# Designing a minibinder against a bacterial CHRD domain-containing protein

Target sequence: MRWTLAGLLLATIVAVPLHAADYQADLGPMPLDDETKAVIAGRGEAAARLDGTRLTLSGTFHGLPSRATAAHLLIGPAIGVPGTKALSLVVTGGTEGTVAGRYRLSAAQAAALRSGRLYVQIDSESAPPGYAWGPKGTLWGWLLPAHARATPGVPQRDAWFLPQLDTPRR

Starting binder sequence: MKKYLTEEELDKKIKKLEEKAEKLSPEDKEIMYRMIDRIKEIFDNIPEEDKQILIEYYSEQFIKAKSTLFKESLVDTFARFLL

Folding the sequences together gives this model.
């Protein structure tokens, strides 16, 4: 019995060991509508360690409707608010694969990470180039302190259709 | 270093969102209240300066949205990175 919501066919991906990470992100679809739902889909995870100013990040993604073309770390003005490109990630091409990067962060970049303002975005081939919410943008997720995400009673990971407070879509 | 929003100022912003929600269709109203509830859930875990920016950004995106699916995807975004 397989649940097929764009990109959820293979639901479980073995991630980089999350308990060793200082930060982690749940990657999910960027905001979408009826025109874009066929090309903005998928899931993923990223984990990062920060040793002084040295950041090491790795992650996985699955279920993209088209192959990944680029990935970045971006900085927004607040937690959960999108911003602008700060650093490039290495991404494998395909509808599933990995992201990775190693960096020496500037003081401003390290402060942004510690404040929860750094996020991952994965772009894909068929995602709209002029879509206002993220040209070519497909998956995103904020890098948050790994232990803070383990708050009891709050879901650590959420599918598009399994939120605590959302009405089921179908 | 900026002054933090007072609790009174933040309550005013939430109340303004609730007033806007009451003018929406029943479906959009329910979705807006789910967004407000998620903002309240994370309220104490977000730096004070970020609360205002986050509330203003997402309320603007919700009001500008032209489809129910887009509004729902905004709410889903909160679920994936809430603490």
């Amino acid at each position: 019995m397989r649940w097929t919501l764009a990109g959820l066919l293979l639901a479980t991906i073995v991630a980089v060991p999350l308990h060793a990470a200082d930060y982690q992100a749940d990657l999910g679809p960027m905001p979408l509508d009826d025109e874009t739902k066929a090309v903005i889909a998928g899931r993923g995870e990223a984990a990062a360690r920060l040793d002084g100013t040295r950041l090491t990040l790795s992650g996985t993604f699955h279920g993209l409707p088209s192959r990944a073309t680029a990935a970045h770390l971006l900085i927004g003005p607040a937690i959960g608010v999108p911003g602008t490109k700060a650093l490039s990630l290495v991404v494998t091409g395909g509808t599933e694969g990995t992201v990775a990067g190693r960096y020496r962060l500037s003081a401003a970049q390290a402060a942004a990470l510690r404040s929860g303002r750094l996020y991952v975005q994965i772009d894909s081939e068929s995602a709209p180039p002029g879509y206002a919410w993220g040209p070519k943008g497909t998956l995103w997720g904020w890098l948050l302190p790994a232990h803070a995400r383990a708050t009891p009673g709050v879901p650590q990971r959420d599918a598009w259709f399994l939120p605590q407070l959302d009405t089921p879509r179908r | 270093m900026k002054k933090y929003l007072t609790e009174e100022e933040l309550d005013k912003k939430i109340k303004k969102l609730e007033e806007k929600a009451e003018k929406l269709s029943p479906e959009d109203k329910e979705i807006m209240y789910r967004m407000i509830d998620r903002i309240k859930e994370i309220f104490d875990n977000i730096p004070e300066e970020d609360k205002q920016i986050l509330i203003e950004y997402y309320s603007e995106q919700f009001i500008k949205a032209k489809s129910t699916l887009f509004k729902e995807s905004l709410v889903d975004t909160f679920a994936r990175f809430l603490l």

All structures and binding changes described here come from computational prediction, not from experiment.

## Design 1: R to L at position 38, S to W at position 73, A to R at position 79

Together these substitutions are predicted to be severely damaging, so the starting binder remains the template, the best design so far on which each new one is built. No reliable bound structure emerges. In the template, binder R38 and A79 make no lasting contact, while S73 in helix 4 rests against target P31 and hydrogen-bonds to the backbone of target L32. Tryptophan may be too bulky for that spot, though the other substitutions could also be responsible.

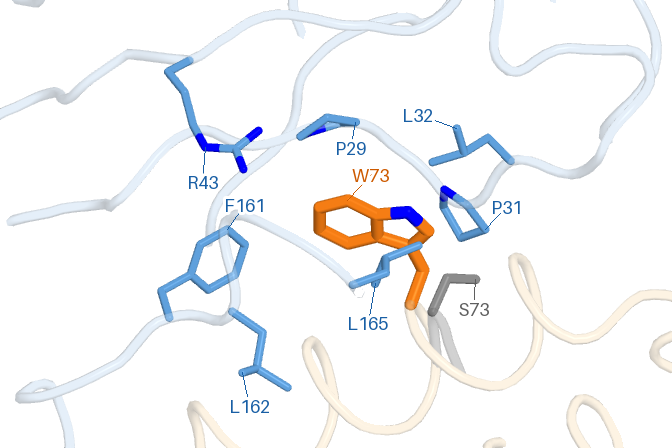
S to W at position 73 near target P31 and L32, with the old side chain gray, the new one orange and target residues blue. Only one of the repeated predictions is pictured each time, with dashes for its possible hydrogen bonds; some don't hold up in repeat predictions, and the text doesn't count them.

## Design 2: K to E at position 16, F to M at position 70

Predicted affinity is essentially unchanged, and the template stays. Binder position 16 is away from the interface. In helix 4, M70 preserves the contacts of F70 with target P31, L32 and W133 and adds D33, although the backbone hydrogen bond to L32 is absent. A flexible methionine seems able to cover this largely nonpolar patch about as well as an aromatic ring.

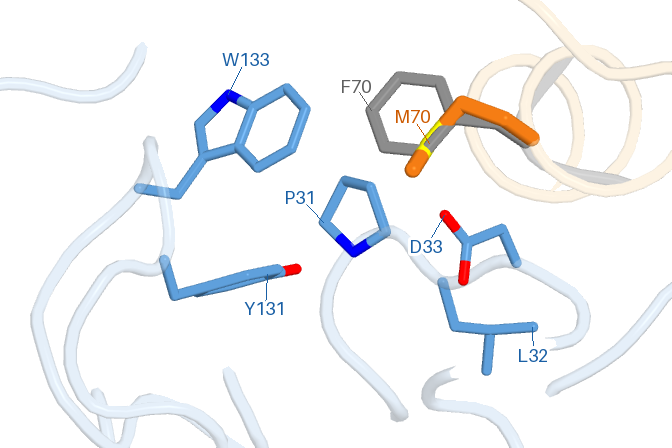
F to M at position 70, with target P31, L32, D33, Y131 and W133.

## Design 3: M to L at position 32, F to M at position 70, E to Q at position 72

This combination is predicted to stabilize the complex and becomes the template. Binder M70 again meets target P31, L32, D33 and W133, binder Q72 grazes target L162 and Q164, and the binder settles a little differently. Its own position 32, in helix 2, stays off the interface. Methionine at 70 brought no gain in design 2, so the other substitutions may matter, but the contacts do not show how.

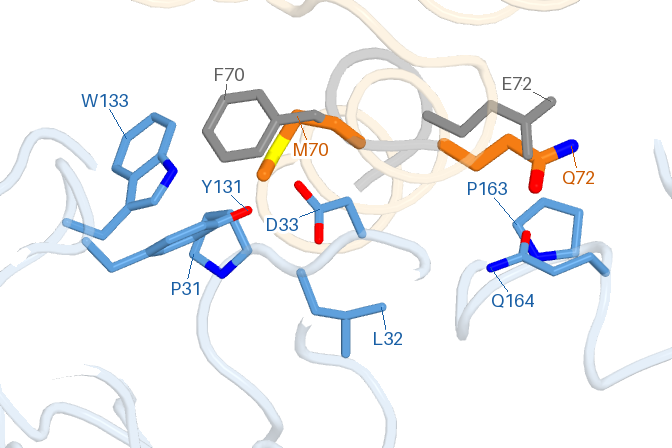
F to M at position 70 and E to Q at position 72, with target residues including P31, W133 and Q164.

## Design 4: E to P at position 41, I to L at position 53

The pair is computed to be highly unfavorable and is dropped. Binder L53 in helix 3 touches target P77 and A78 just as isoleucine does, and position 41 touches the target in neither form. Proline lacks a backbone amide hydrogen and may disrupt helix 2, which would make this a problem of the binder's own fold.

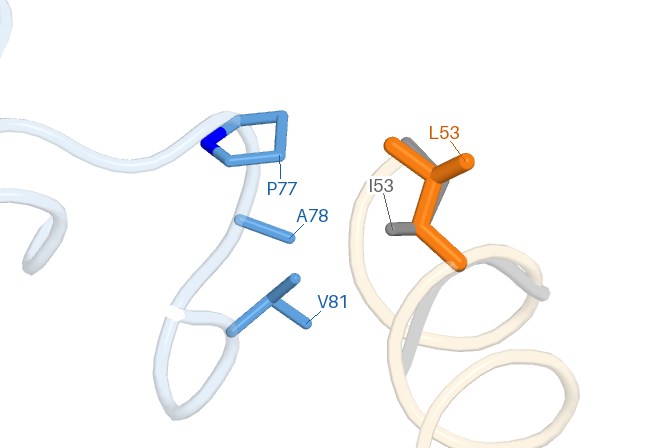
I to L at position 53, with target P77, A78 and V81.

## Design 5: P to K at position 47, R to K at position 80

Both substitutions together are predicted to be tolerated, without displacing the template. The binder loop at 47 loses a light touch on target I79. In helix 4, K80 trades arginine's contacts with target G28 and the P29 backbone for a salt bridge to D26, but also approaches the positive target R43. Attraction and repulsion may roughly cancel.

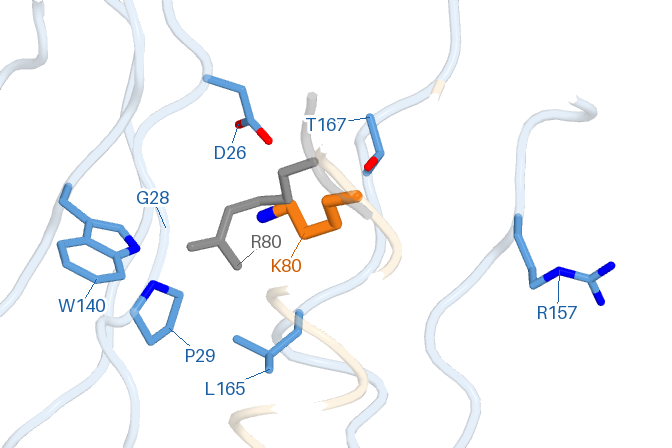
R to K at position 80, with target residues including D26, G28 and P29.

## Design 6: E to D at position 41, L to Q at position 69

Predicted affinity is lower, and neither substitution is kept. Binder L69 in helix 4 lies across target L32, D33, D34 and K37. Glutamine gains a hydrogen bond to D34 but loses L32 and K37, suggesting that nonpolar coverage matters even among charged neighbors. Binder D41 makes no contact, though aspartate's weaker helix preference could contribute.

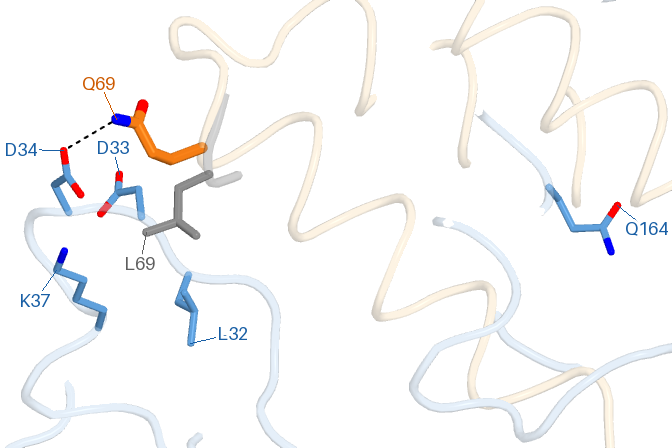
L to Q at position 69, with target residues including L32, D34 and K37.

## Design 7: S to Q at position 73, L to V at position 74, A to G at position 79

These helix 4 substitutions are expected to hurt, so the template stands. Binder Q73 keeps the hydrogen bond to the target L32 backbone but leaves P31. The shorter V74 also leaves P31 and only skims W133, while G79 gives up a faint contact with target R157. Binder L69 comes away from target L32, D33 and D34 as well, so this stretch of helix appears to sit less snugly.

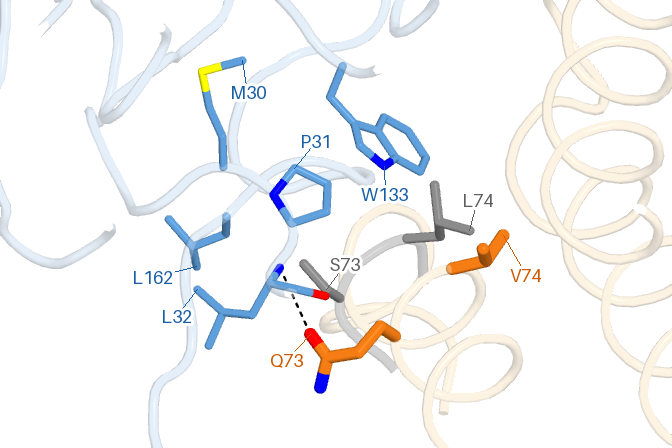
S to Q at position 73 and L to V at position 74, with target residues including P31, L32 and W133.

## Design 8: Y to K at position 4, N to Y at position 45

The pair is predicted to be advantageous and is carried forward as the template. Binder position 4 stays clear of the target. In helix 2, where N45 made no lasting contact, tyrosine reaches target T151 and V154 and hydrogen-bonds to the P152 backbone. Binder R34 also meets target F161. A long ring with a polar tip suits a loop offering both nonpolar surface and exposed backbone, making Y45 the likelier contributor.

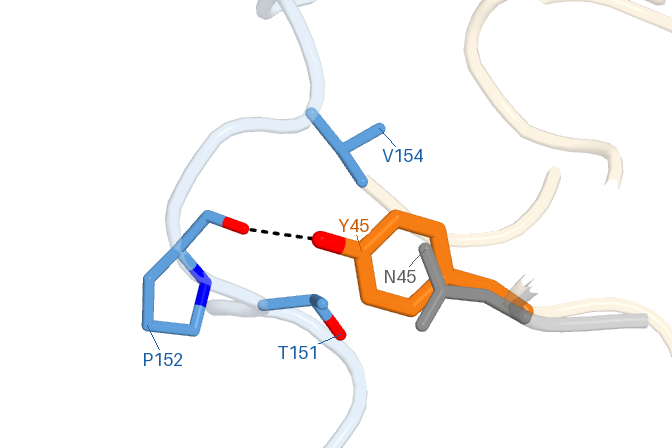
N to Y at position 45, with target T151, P152 and V154.

## Design 9: L to W at position 74, L to V at position 82

Predicted affinity is higher, and this design becomes the template. Binder W74 retains leucine's contacts with target P31 and W133 and extends to W140, plausibly because its broad ring fits this cluster of rings. V82, in the binder's terminal loop, only brushes target L144 and A148. Nearby, binder L83 gains target I79 and L144, and binder R80 forms a salt bridge with target D26. Either substitution could contribute.

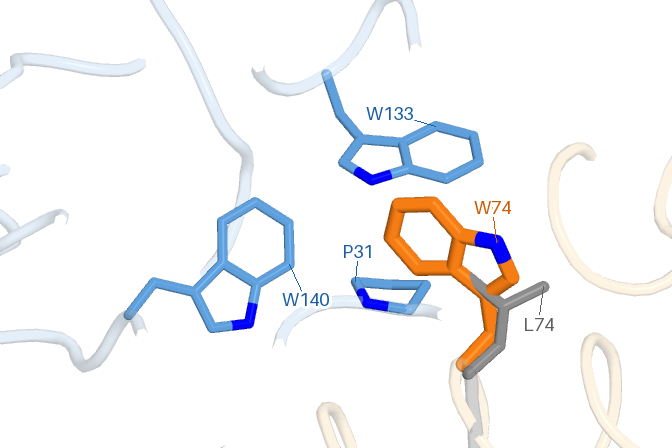
L to W at position 74, with target P31, W133 and W140.

## Design 10: D to V at position 50, V to I at position 82

This pair is predicted to destabilize the complex and is discarded. Binder D50 in helix 3 lies against target A78 and I79, hydrogen-bonds to the I79 backbone and forms a salt bridge with R117. Valine can make neither polar interaction and merely grazes A78, while binder P47 and L54 also lose target I79. Since position 82 makes only faint contacts in either form, losing the carboxylate is the more likely cause.

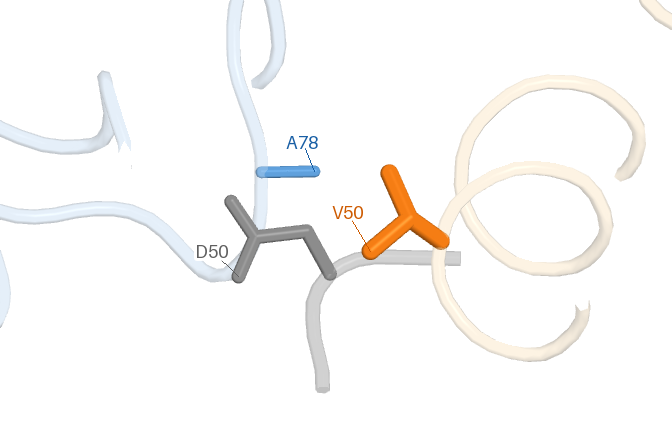
D to V at position 50 beside target A78, with the old binder laid onto the new pose.

## Design 11: I to F at position 53, Q to R at position 72

The computed effect is neutral, leaving the template in place. Binder F53 spreads from target A78 to P77 and V81, and R72 reaches target W160 and P163. Meanwhile binder L54 loses target V81 and binder D76 loses target L162. The larger side chains may just be replacing their neighbors' contributions.

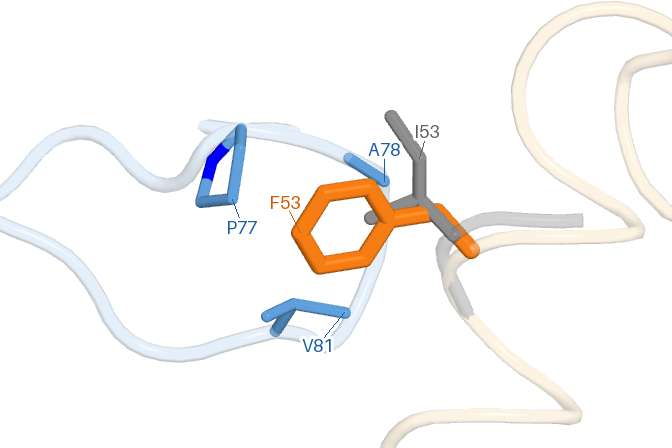
I to F at position 53, with target P77, A78 and V81.

## Design 12: Y to I at position 45, L to H at position 69, M to H at position 70

A much lower affinity is predicted, and the design is set aside. Binder I45 loses the target A150 and T151 contacts that tyrosine makes in the current template. H69 keeps only a slight touch on target L32, and H70 loses P31, Y131, W133 and the backbone hydrogen bond to L32. Polar histidines probably cover this surface poorly, but two regions weaken at once and the cost cannot be divided.

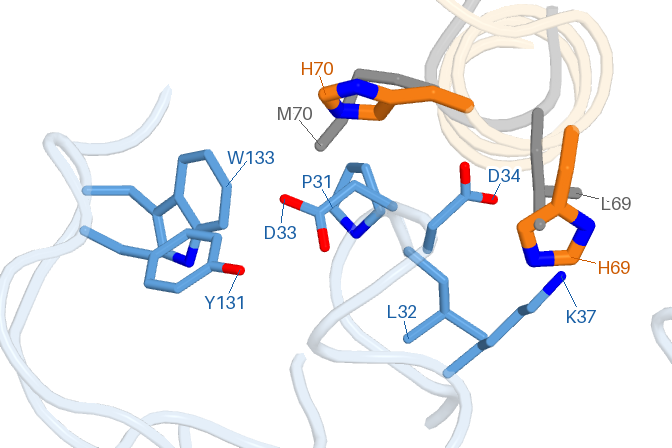
L to H at position 69 and M to H at position 70, with target residues including P31, L32, Y131 and W133.

## Design 13: W to I at position 74, R to E at position 80

The combination is computed to be unfavorable and is not retained. Binder I74 still touches target P31 and W133 but no longer reaches W140. E80 loses arginine's salt bridge with target D26 and its contact with F161, and scarcely meets R43. Both the smaller side chain and the reversed charge are plausible causes.

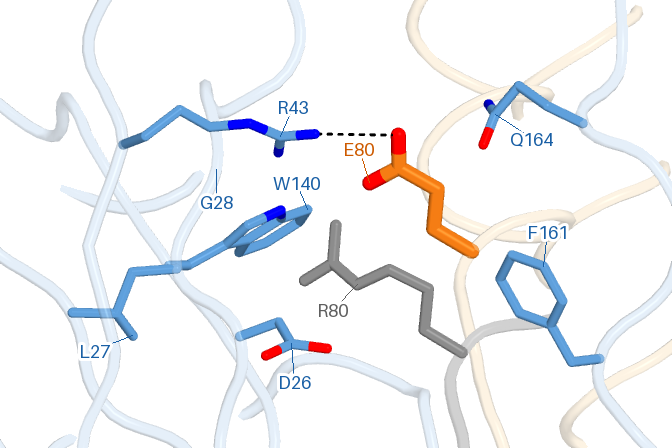
R to E at position 80, with target residues including D26, R43 and F161.

## Design 14: Y to A at position 57, S to N at position 67, M to V at position 70

These substitutions are predicted to destabilize the complex greatly, so the template holds. In binder helix 3, A57 keeps target V81 but loses P82. V70 retains only target D33 from methionine's broad footprint, while the binder loop at 67 grazes D33 as before. Shortening two large side chains probably leaves nonpolar target surface uncovered.

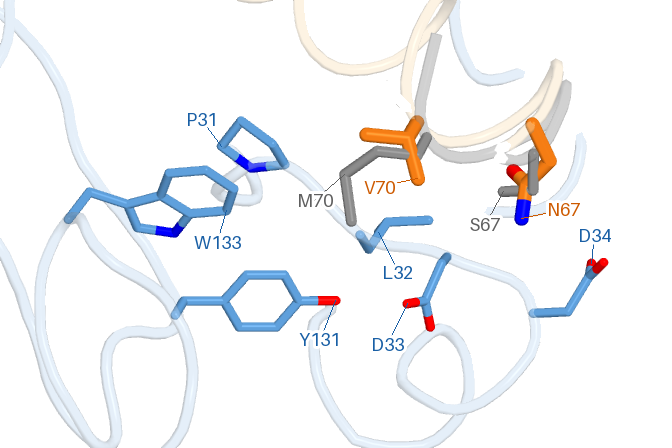
M to V at position 70 and S to N at position 67, with target residues including P31, D33 and W133.

## Design 15: Y to K at position 57, S to A at position 67, R to K at position 80

This set is expected to hurt badly and is abandoned. The bound arrangement is too uncertain to assign new contacts. Lysine at binder position 80 was tolerated in design 5, on an earlier template, and S67 contributes little contact. Suspicion therefore falls on position 57, where a charged chain replaces the ring lying against target V81 and P82.

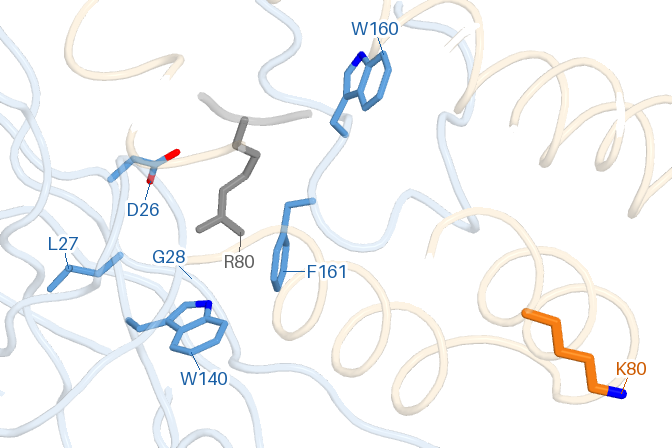
R to K at position 80, laid onto the earlier design's pose, with target residues including D26 and F161.

## Design 16: E to K at position 49, L to N at position 69

The pair is predicted to be damaging, and the template is unchanged. Like glutamine before it, binder N69 hydrogen-bonds to target D34 while losing L32 and K37. In helix 3, K49 gives up glutamate's slight contact with target R117, whose charge it now shares, and neighboring D50 loses its hold on target I79. Either site could explain the decline.

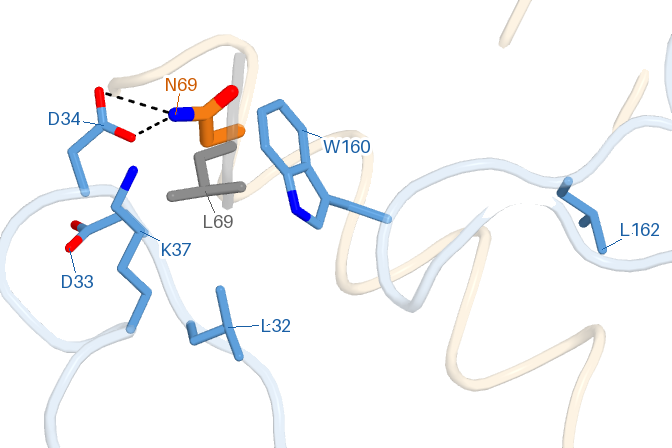
L to N at position 69, with target residues including L32, D34 and K37.

## Design 17: I to P at position 53, Q to N at position 61

These helix 3 substitutions lower predicted affinity and are not adopted. Binder P53 still touches target A78, and N61 loses only a marginal contact with target W133. Binder L54 also leaves target V81, and binder R80 loses its salt bridge to target D26. Proline may distort the helix that presents D50, L54 and Y57.

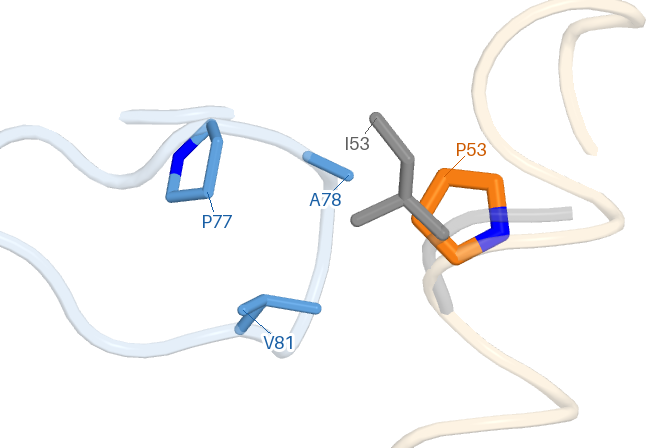
I to P at position 53, with target P77, A78 and V81.

## Design 18: I to V at position 53, V to S at position 82

Predicted affinity stays about level, and the template is retained. Binder V53 contacts target P77 and A78, while S82 loses valine's light contacts with target L144 and A148. Neither position seems to need its exact side chain.

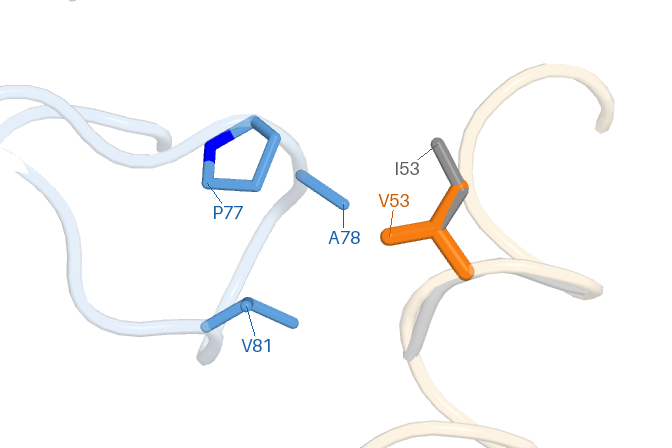
I to V at position 53, with target P77, A78 and V81.

## The final design

Design 9 is the best overall, with a confidently modelled interface and a predicted affinity far above the start. It carries K4, L32, Y45, M70, Q72, W74 and V82.

Final binder sequence: MKKKLTEEELDKKIKKLEEKAEKLSPEDKEILYRMIDRIKEIFDYIPEEDKQILIEYYSEQFIKAKSTLMKQSWVDTFARFVL

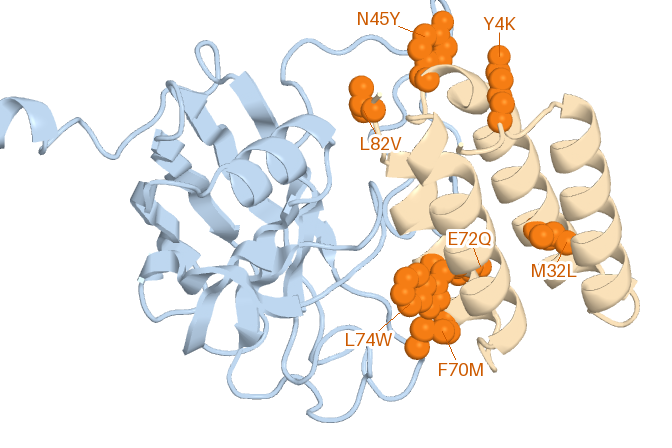
The final complex, with the target pale blue, the binder pale orange and side chains that differ from the start as orange spheres.

## What this target wants from a binder

Because substitutions came in groups, each positional preference is an inference. In binder helix 4, the predictions favor nonpolar coverage of the target surface around P31, L32, W133 and W140: leucine at 69, methionine or phenylalanine at 70, and tryptophan at 74. They also favor a small hydrogen-bonding serine at 73 and a positive residue at 80 near target D26.

In binder helix 3, they favor aspartate at 50, linking target R117 and the I79 backbone, and tyrosine at 57 against target V81 and P82. Tyrosine at binder position 45 extends the interface to the target loop around T151. Binder position 53 accepts isoleucine, valine or phenylalanine, and 82 appears permissive. Binder L54, Y58, T77, F81 and L83 also form part of the interface, but their preferences are untested.

The predictions argue against proline within helices, polar replacements at 69, short or polar residues at 70, larger residues at 73, and removing the ring at 57 or the charge at 50.